Side-chain substitutions in a minibinder against a MetA-pathway protein

The target is a protein annotated as MetA-pathway of phenol degradation, possibly a single domain of it. Its binding site combines strands bearing aliphatic, aromatic and polar side chains with neighboring loops.

Target sequence: MKKSLLLLLIVLFGGIAQGQGHYTGSSFNPGDYFAPHSGWIIPVWYGYANMNYYNAAGNRSDQLINPAPENPTDLKIKQNVKTNSFILMAIYGGKGKILGANWGMMVIPTLNSPTANIALDYYSSQTGSGNYVFTNKSLGFGDMYLQPVWLSWTKGKYSYALNYGVWAPTGRYKPHDLDNGGHGYWSHNVRVAGRMKPIPRVSLSLATTLEMNQWQKDTDFKEGSHLTVDMGGSYILDGRGDEIGLFGHYTSQISDDKGTNGGFVSDRIAGIGGFGSYWIKPMKVGLMGRITQNFNVKNRFGGTAVQVGVNYLIPAAH

The starting binder, 63 residues in three helices: MDEITKEFLEELIKVLHNKNDSKKEIKKKLKKVEKLMEKIMKKYGKIPLNYIILYRLLYQISK

The two are predicted to dock like this:
Amino acid sequence: MKKSLLLLLIVLFGGIAQGQGHYTGSSFNPGDYFAPHSGWIIPVWYGYANMNYYNAAGNRSDQLINPAPENPTDLKIKQNVKTNSFILMAIYGGKGKILGANWGMMVIPTLNSPTANIALDYYSSQTGSGNYVFTNKSLGFGDMYLQPVWLSWTKGKYSYALNYGVWAPTGRYKPHDLDNGGHGYWSHNVRVAGRMKPIPRVSLSLATTLEMNQWQKDTDFKEGSHLTVDMGGSYILDGRGDEIGLFGHYTSQISDDKGTNGGFVSDRIAGIGGFGSYWIKPMKVGLMGRITQNFNVKNRFGGTAVQVGVNYLIPAAH
Amino acid sequence: MDEITKEFLEELIKVLHNKNDSKKEIKKKLKKVEKLMEKIMKKYGKIPLNYIILYRLLYQISK
Repeated sequence: MKKSLLLLLIVLFGGIAQGQGHYTGSSFNPGDYFAPHSGWIIPVWYGYANMNYYNAAGNRSDQLINPAPENPTDLKIKQNVKTNSFILMAIYGGKGKILGANWGMMVIPTLNSPTANIALDYYSSQTGSGNYVFTNKSLGFGDMYLQPVWLSWTKGKYSYALNYGVWAPTGRYKPHDLDNGGHGYWSHNVRVAGRMKPIPRVSLSLATTLEMNQWQKDTDFKEGSHLTVDMGGSYILDGRGDEIGLFGHYTSQISDDKGTNGGFVSDRIAGIGGFGSYWIKPMKVGLMGRITQNFNVKNRFGGTAVQVGVNYLIPAAH
Repeated sequence: MDEITKEFLEELIKVLHNKNDSKKEIKKKLKKVEKLMEKIMKKYGKIPLNYIILYRLLYQISK
């Protein structure tokens, strides 16, 4: 039997996050929520993200105004983070069944290089008009993602998945730095997903992820929980398993931030994107690419992300 | 905007505008801003996200 070369495209955006949690919507391609076949999968990705901050009204610029007649003051703020990421994934598909499910695990270390930019335009009756531009960048590890619980069930055209993962604060994090690659806190992800194959070459997927965050190290801040809905569809182009697809997501913050360093705003973001893959079957090597564009961004960073990757499949021993 | 948050914004703009300030002078202004942040927290029970970002910017400038 020709095993489906299920191309597991798991892409995590690194290095963007002050007050947004770890999980970014559409971190996975539509098929990636479901446990792999037995063996090892070792994807390697390079990612680039160009992200802007959007305020509560969905505007890229934020403004603070003191209208007092004796000293009128105006400050306009624009924030941008550009991140280059190197992502290594070690994915293990287990033999046999657990609770009637196929099962797997994964570990995702990353290397991130965020460049933070803040542009300020100000006016004060005491100083007049002026501007200030801050740029800083770093290179370091991102927070490691571990998914020790990964179960999926398939019955006919339908598949279901249950995932539990954790983000460990292993990345570069210095309190008050604007260019951190890590967040300085643990996050817990619980995910349920469903997939339907209306015909053998077409998959339609839906996933819901709840993210719960612990207190940030060395600050008085706890990020509120987030709920993400991911959706997508894919089409297998040929007998090799080459694939294209589209995906979308919506994330909303569903509980309040805590602590003195909490911003106390509810963030939200949507996104849409596409992906493609090509398999070199004699070498068991897949080439992968994806692009994501965010929209309806409020109280968080959003923008454009591109990832390219190589996947190597190591079948389990018999 | 109340007097505490007004004072925060004024102190920040002074740092941004006075490009000849020494690191010592910037650190003195940062310490004043930290006290203003404490007052904002005591009075309102929260600090708006933009003020947190601006404080972090001032902190980076002071290093």

All structures and binding outcomes here are computed predictions, with no measurements behind them. Each variant is made from the best design so far, called the working design.

1. Binder Tyr51 to Leu versus the starting design: predicted to bind more strongly. In helix 3, the tyrosine rests against target Leu64, which the smaller leucine only grazes. Elsewhere, binder Met1 gains contact with that residue and binder Arg56 hydrogen-bonds to target Gln18, so the benefit may be indirect. Leu51 is kept.

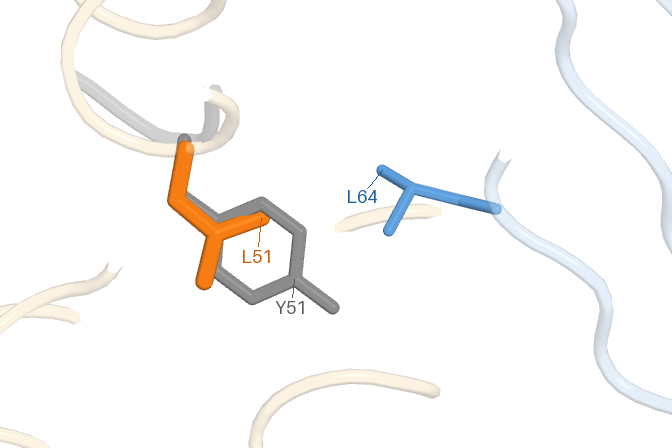
Tyr51 to Leu beside target Leu64, with the old side chain gray, the new one orange and the target blue. The close-ups each come from a single predicted structure, whose polar contacts are dashed; the text goes by what most predictions agree on, which may be fewer bonds.

2. Lys6 to Leu yields a binder expected to grip the target more firmly than the working design. This helix 1 position keeps its contact with target Asn66 and adds Thr73. A branched, uncharged side chain plausibly fits this patch better than flexible lysine. Leu6 is carried forward.

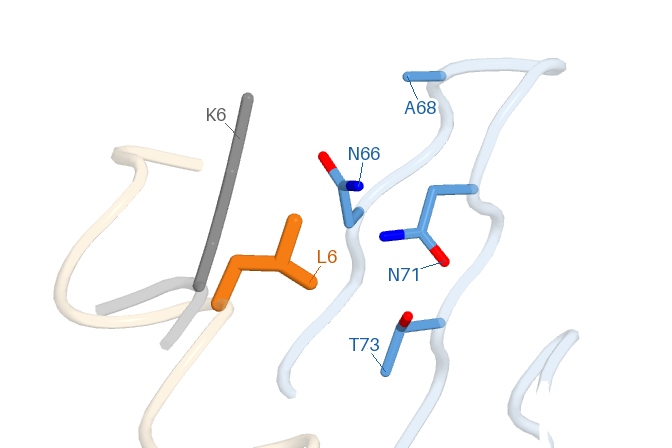
Lys6 to Leu near target Asn66, Asn71 and Thr73.

3. In terms of predicted binding, Leu57 to Ile is a step backward. Branching closer to the backbone, this helix 3 side chain keeps target Leu120 but trades Phe134 for Ile77. Several helix 1 contacts also disappear, so the cost may not be purely local. The working design is unchanged.

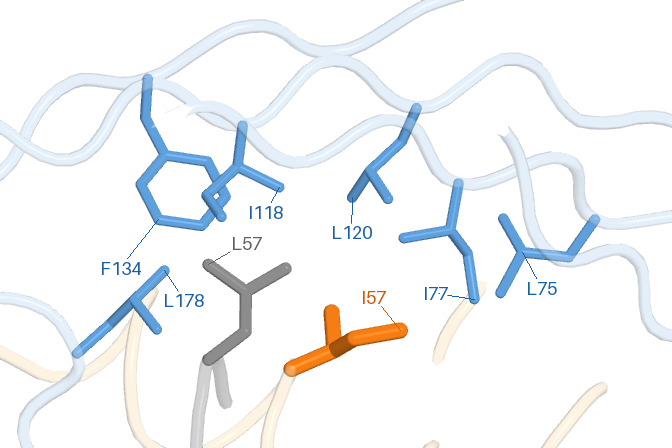
Leu57 to Ile among target Ile77, Leu120 and Phe134.

4. For this binder, His17 to Glu is modelled as roughly binding-neutral. Glutamate in helix 1 preserves the hydrogen bond to target Tyr122 and the packing against Tyr122 and Thr127. The bond to the target Thr127 backbone is lost, apparently at little cost. His17 stays.

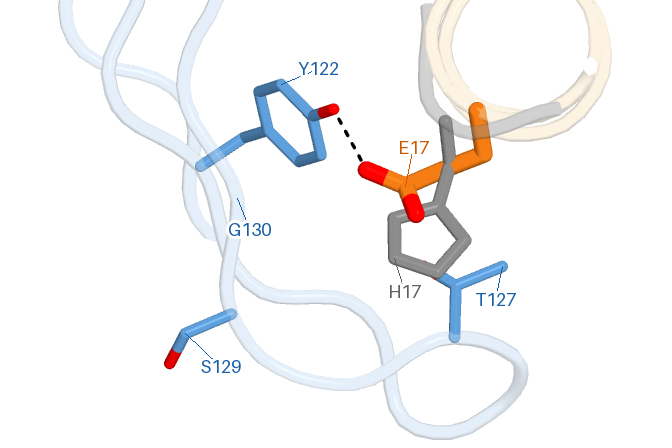
His17 to Glu beside target Tyr122 and Thr127.

5. For the Pro48 to Ile variant, the predicted affinity declines sharply. The proline, in the loop before helix 3, only brushes target Gly263, and the variant cannot be placed reliably on the target. Contacts do not explain the loss; proline's restricted backbone may help shape the loop. Pro48 is retained.

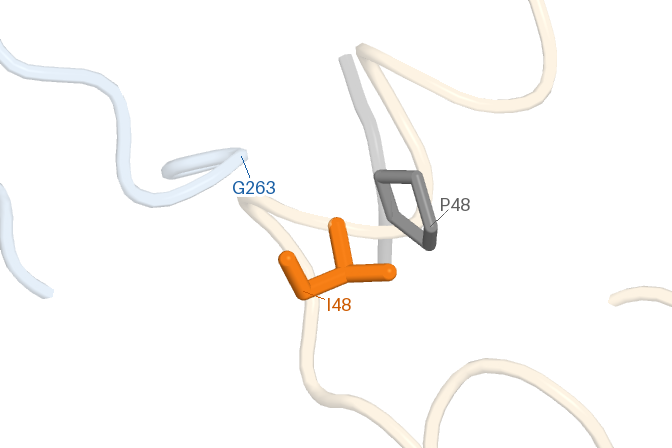
Pro48 to Ile near target Gly263, with the variant overlaid on the earlier design's pose.

6. His17 to Pro versus the working design: weaker in the prediction. Histidine's side-chain interactions with target Tyr122 and Thr127 give way to packing against Leu120 and Tyr132 and a backbone hydrogen bond to Tyr122. Binder Met1 and Leu6 also lose target Asn66. Proline lacks an amide hydrogen and may distort or shift helix 1. It is not adopted.

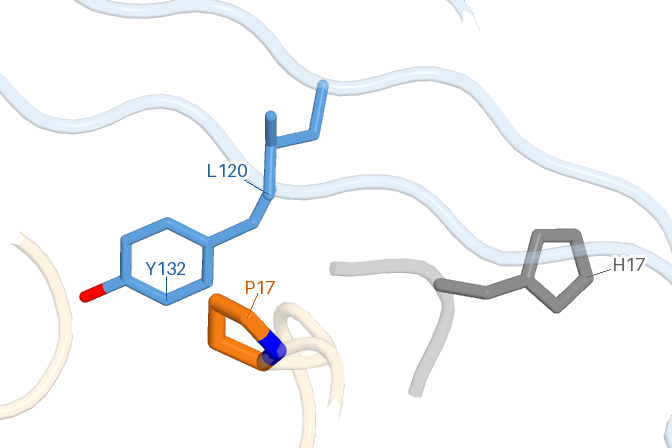
His17 to Pro near target Leu120 and Tyr132, with the old binder overlaid on the new pose.

7. Ile13 to Met yields a binder predicted to hold the target about as firmly as the working design. From helix 1, methionine keeps target Tyr122 but reaches Thr73 and Leu75 in place of Ser124 and Thr127. The two sets of contacts seem to balance, and Ile13 remains.

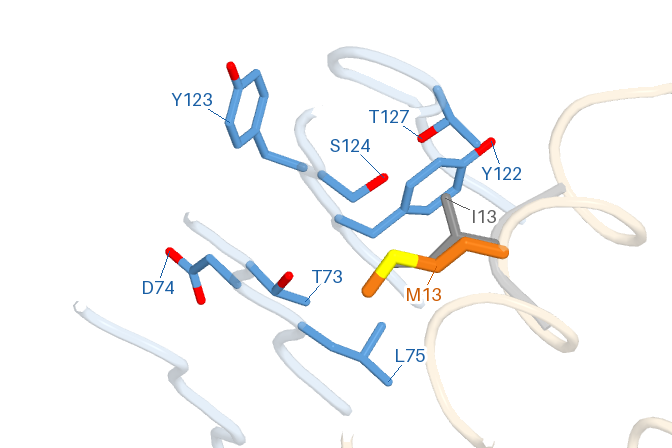
Ile13 to Met among target Thr73, Leu75, Tyr122, Ser124 and Thr127.

8. In terms of computed binding, Glu10 to Ser is neither a clear gain nor a clear loss. Glutamate in helix 1 hydrogen-bonds to target Asn71 and Gln126, while the shorter serine reaches only Gln126. The charge and the Asn71 bond therefore appear dispensable. Glu10 stays.

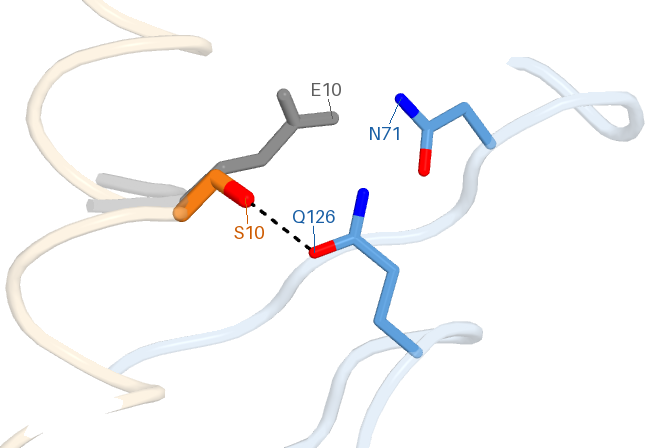
Glu10 to Ser beside target Asn71 and Gln126.

9. For this binder, Leu6 to Phe together with Ile61 to Glu is predicted to hinder binding severely. Phenylalanine keeps target Asn66 but loses Thr73. In helix 3, glutamate still lies against target Tyr132 and adds a hydrogen bond to it. Stripping water from that charge may cost more than the bond returns, or the ring at position 6 may fit poorly. The effects cannot be separated, and both substitutions are dropped.

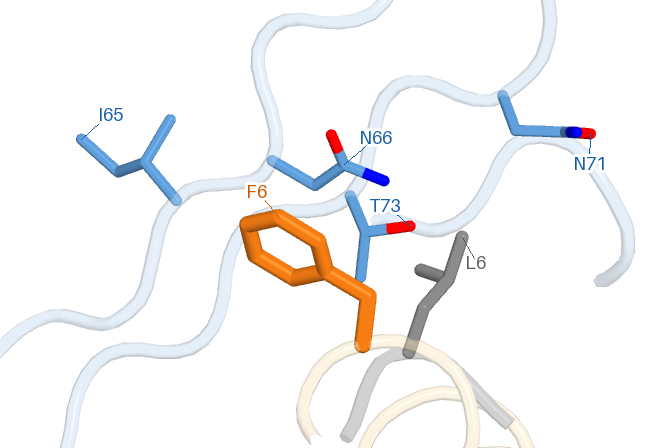
Leu6 to Phe near target Ile65, Asn66 and Thr73.

10. For the variant combining Arg56 to Lys and Leu57 to Ile, the predicted affinity improves. In helix 3, lysine retains target His176 and Leu178 and adds a hydrogen bond to the Pro175 backbone. Isoleucine keeps target Leu120 and Phe134 and gains Ile118, while binder Ile47 forms a backbone-to-backbone hydrogen bond with target Gly262. Ile57 alone is unfavorable in variant 3, so Lys56 may let the helix settle where isoleucine fits. Lys56 is not tested alone, and both enter the working design.

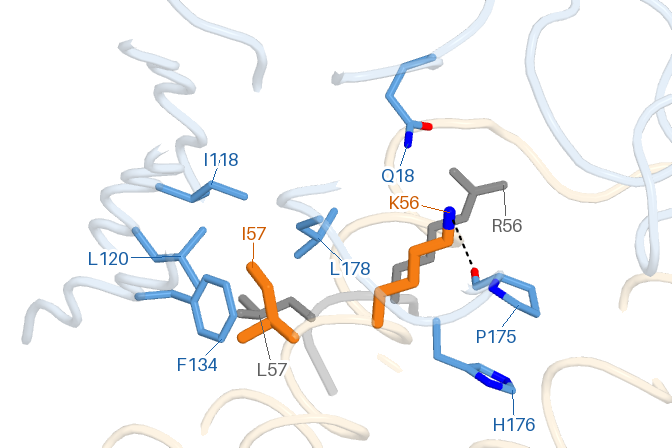
Arg56 to Lys and Leu57 to Ile among target Ile118, Leu120, Phe134, Pro175, His176 and Leu178.

11. Leu49 to Phe with Ile57 to Val versus the working design: about equivalent in predicted binding. Position 49, at the start of helix 3, only skims the target with either side chain. Valine keeps target Ile118 and Phe134 but loses Leu120, suggesting some tolerance for a smaller branched residue. Neither is kept.

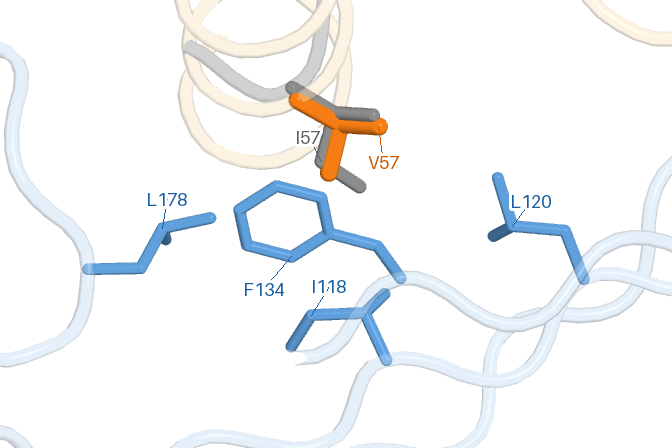
Ile57 to Val among target Ile118, Leu120 and Phe134.

12. Met41 to Lys yields a binder expected to grip about as firmly as the working design. Both side chains reach from helix 2 to target Thr260, where lysine's hydrocarbon stem probably stands in for methionine. Met41 remains.

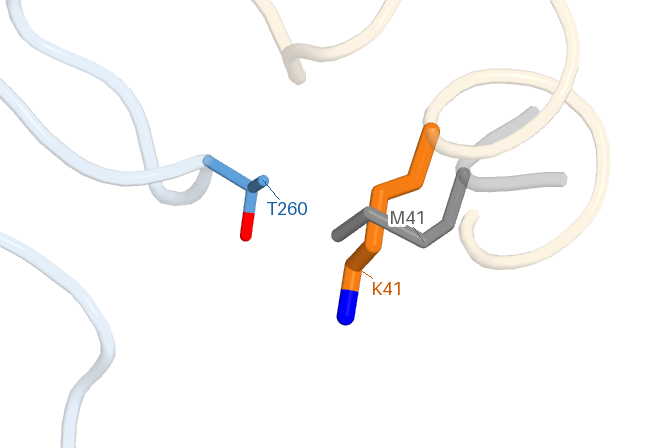
Met41 to Lys beside target Thr260.

13. In terms of modelled binding, Leu49 to Gln makes little difference. Both residues make only glancing contact with target Gln18, Tyr53, Gly262 and Gly263, so there is probably little hydrophobic burial to lose. Leu49 stays.

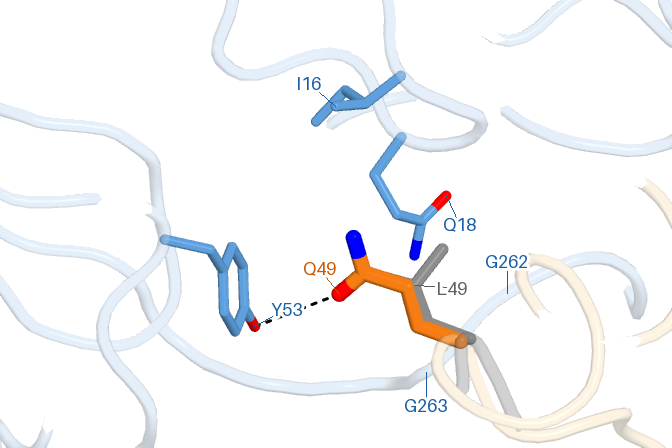
Leu49 to Gln near target Gln18, Tyr53, Gly262 and Gly263.

14. For this binder, Ile13 to Tyr with Ile53 to Tyr greatly hinders predicted binding. Beforehand, Ile13 sits against target Tyr122, Ser124 and Thr127, and binder Ile53, in helix 3, meets target Gln79. The variant has no reliable bound arrangement from which to read new contacts. Either ring might crowd the interface or disturb the binder's fold, and both are discarded.

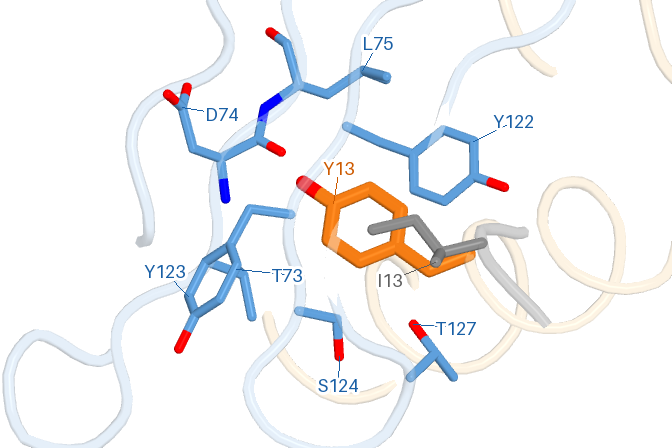
Ile13 to Tyr among target Thr73, Leu75, Tyr122, Ser124 and Thr127.

15. For the variant with Lys46 to Arg and Leu49 to Tyr, the computed affinity holds roughly steady. Arginine, in the loop before helix 3, keeps target Phe264 and adds Thr260. Tyrosine replaces leucine's light contacts with packing against target Tyr53 and a hydrogen bond to Gln79. Added contacts evidently do not guarantee a gain, and neither substitution is adopted.

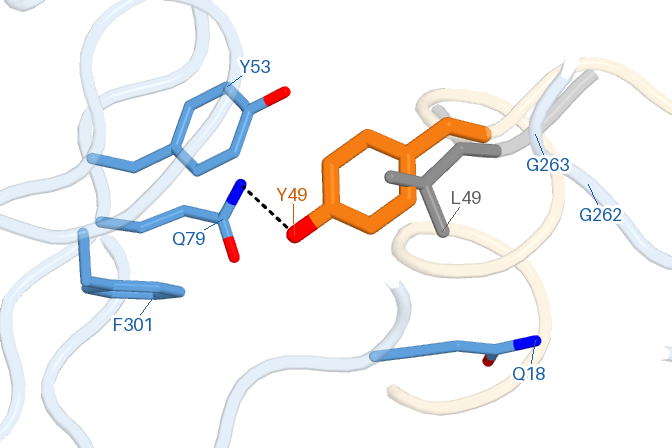
Leu49 to Tyr near target Tyr53 and Gln79.

16. Lys46 to Glu with Lys56 to Thr versus the working design: predicted to be weaker. Glutamate loses target Phe264 and only grazes Gly263. Threonine keeps target His176 and Leu178 but lacks the bond to Pro175. Binder Ile47 also loses its backbone hydrogen bonds to target Thr260 and Gly262. Loosening at either target loop could account for the decline, and both lysines stay.

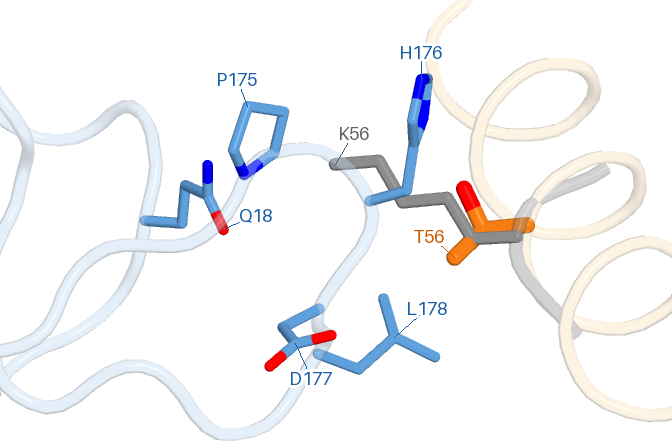
Lys56 to Thr beside target Pro175, His176 and Leu178.

17. Asn50 to Ser with Ile57 to Val yields a binder modelled to hold about as firmly as the working design. In helix 3, serine keeps target Leu64 but loses the hydrogen bond to Asp62, and valine again gives up target Leu120. Neither lost contact appears essential, and the working design is unchanged.

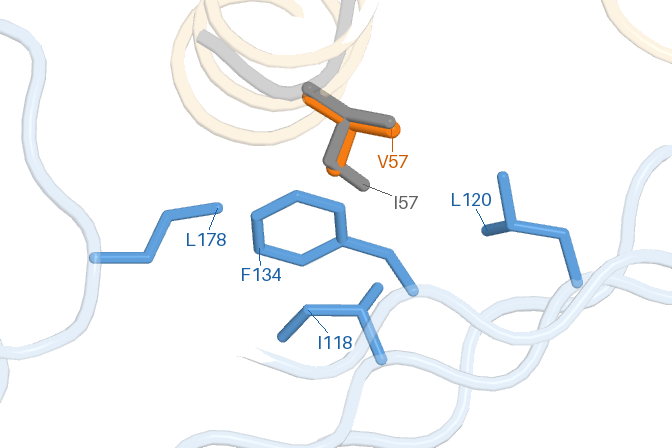
Ile57 to Val near target Ile118, Leu120, Phe134 and Leu178.

The best design overall is variant 10, carrying Lys6 to Leu, Tyr51 to Leu, Arg56 to Lys and Leu57 to Ile. It is predicted to bind far better than the start, and its interface is modelled with confidence.

Final sequence: MDEITLEFLEELIKVLHNKNDSKKEIKKKLKKVEKLMEKIMKKYGKIPLNLIILYKILYQISK

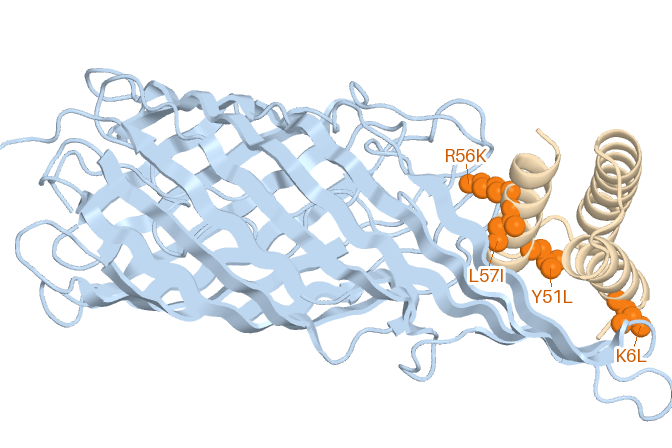
The final complex, with the target pale blue, the binder pale orange and the side chains that differ from the start as orange spheres.

Against this target, the predictions favor aliphatic side chains laid across the strands. In binder helix 1, Leu6 and Leu9 cover target Leu64, Asn66 and Thr73, while Ile13 and Leu16 meet target Tyr122, to which either histidine or glutamate at binder position 17 can hydrogen-bond. In helix 3, Leu54, Ile57 and Ile61 cover the hydrophobic surface around target Leu120, Tyr132 and Phe134. Leucine is also preferred to tyrosine at binder position 51.

At the target's loops, the predictions favor hydrogen bonds to the backbone: binder Lys56 to target Pro175, and binder Ile47 to target Thr260 and Gly262. Binder Gln60 bonds to target His176 and Asp177, although its importance, like that of other unvaried positions, is inferred from contacts alone. Binder positions 10, 41, 49 and 50 tolerate the alternatives tried.

The predictions disfavor proline at binder position 17, isoleucine in place of Pro48, and Ile57 alongside Arg56. They also disfavor three pairs whose members are not tested separately: Phe6 with Glu61, tyrosines at 13 and 53, and Glu46 with Thr56.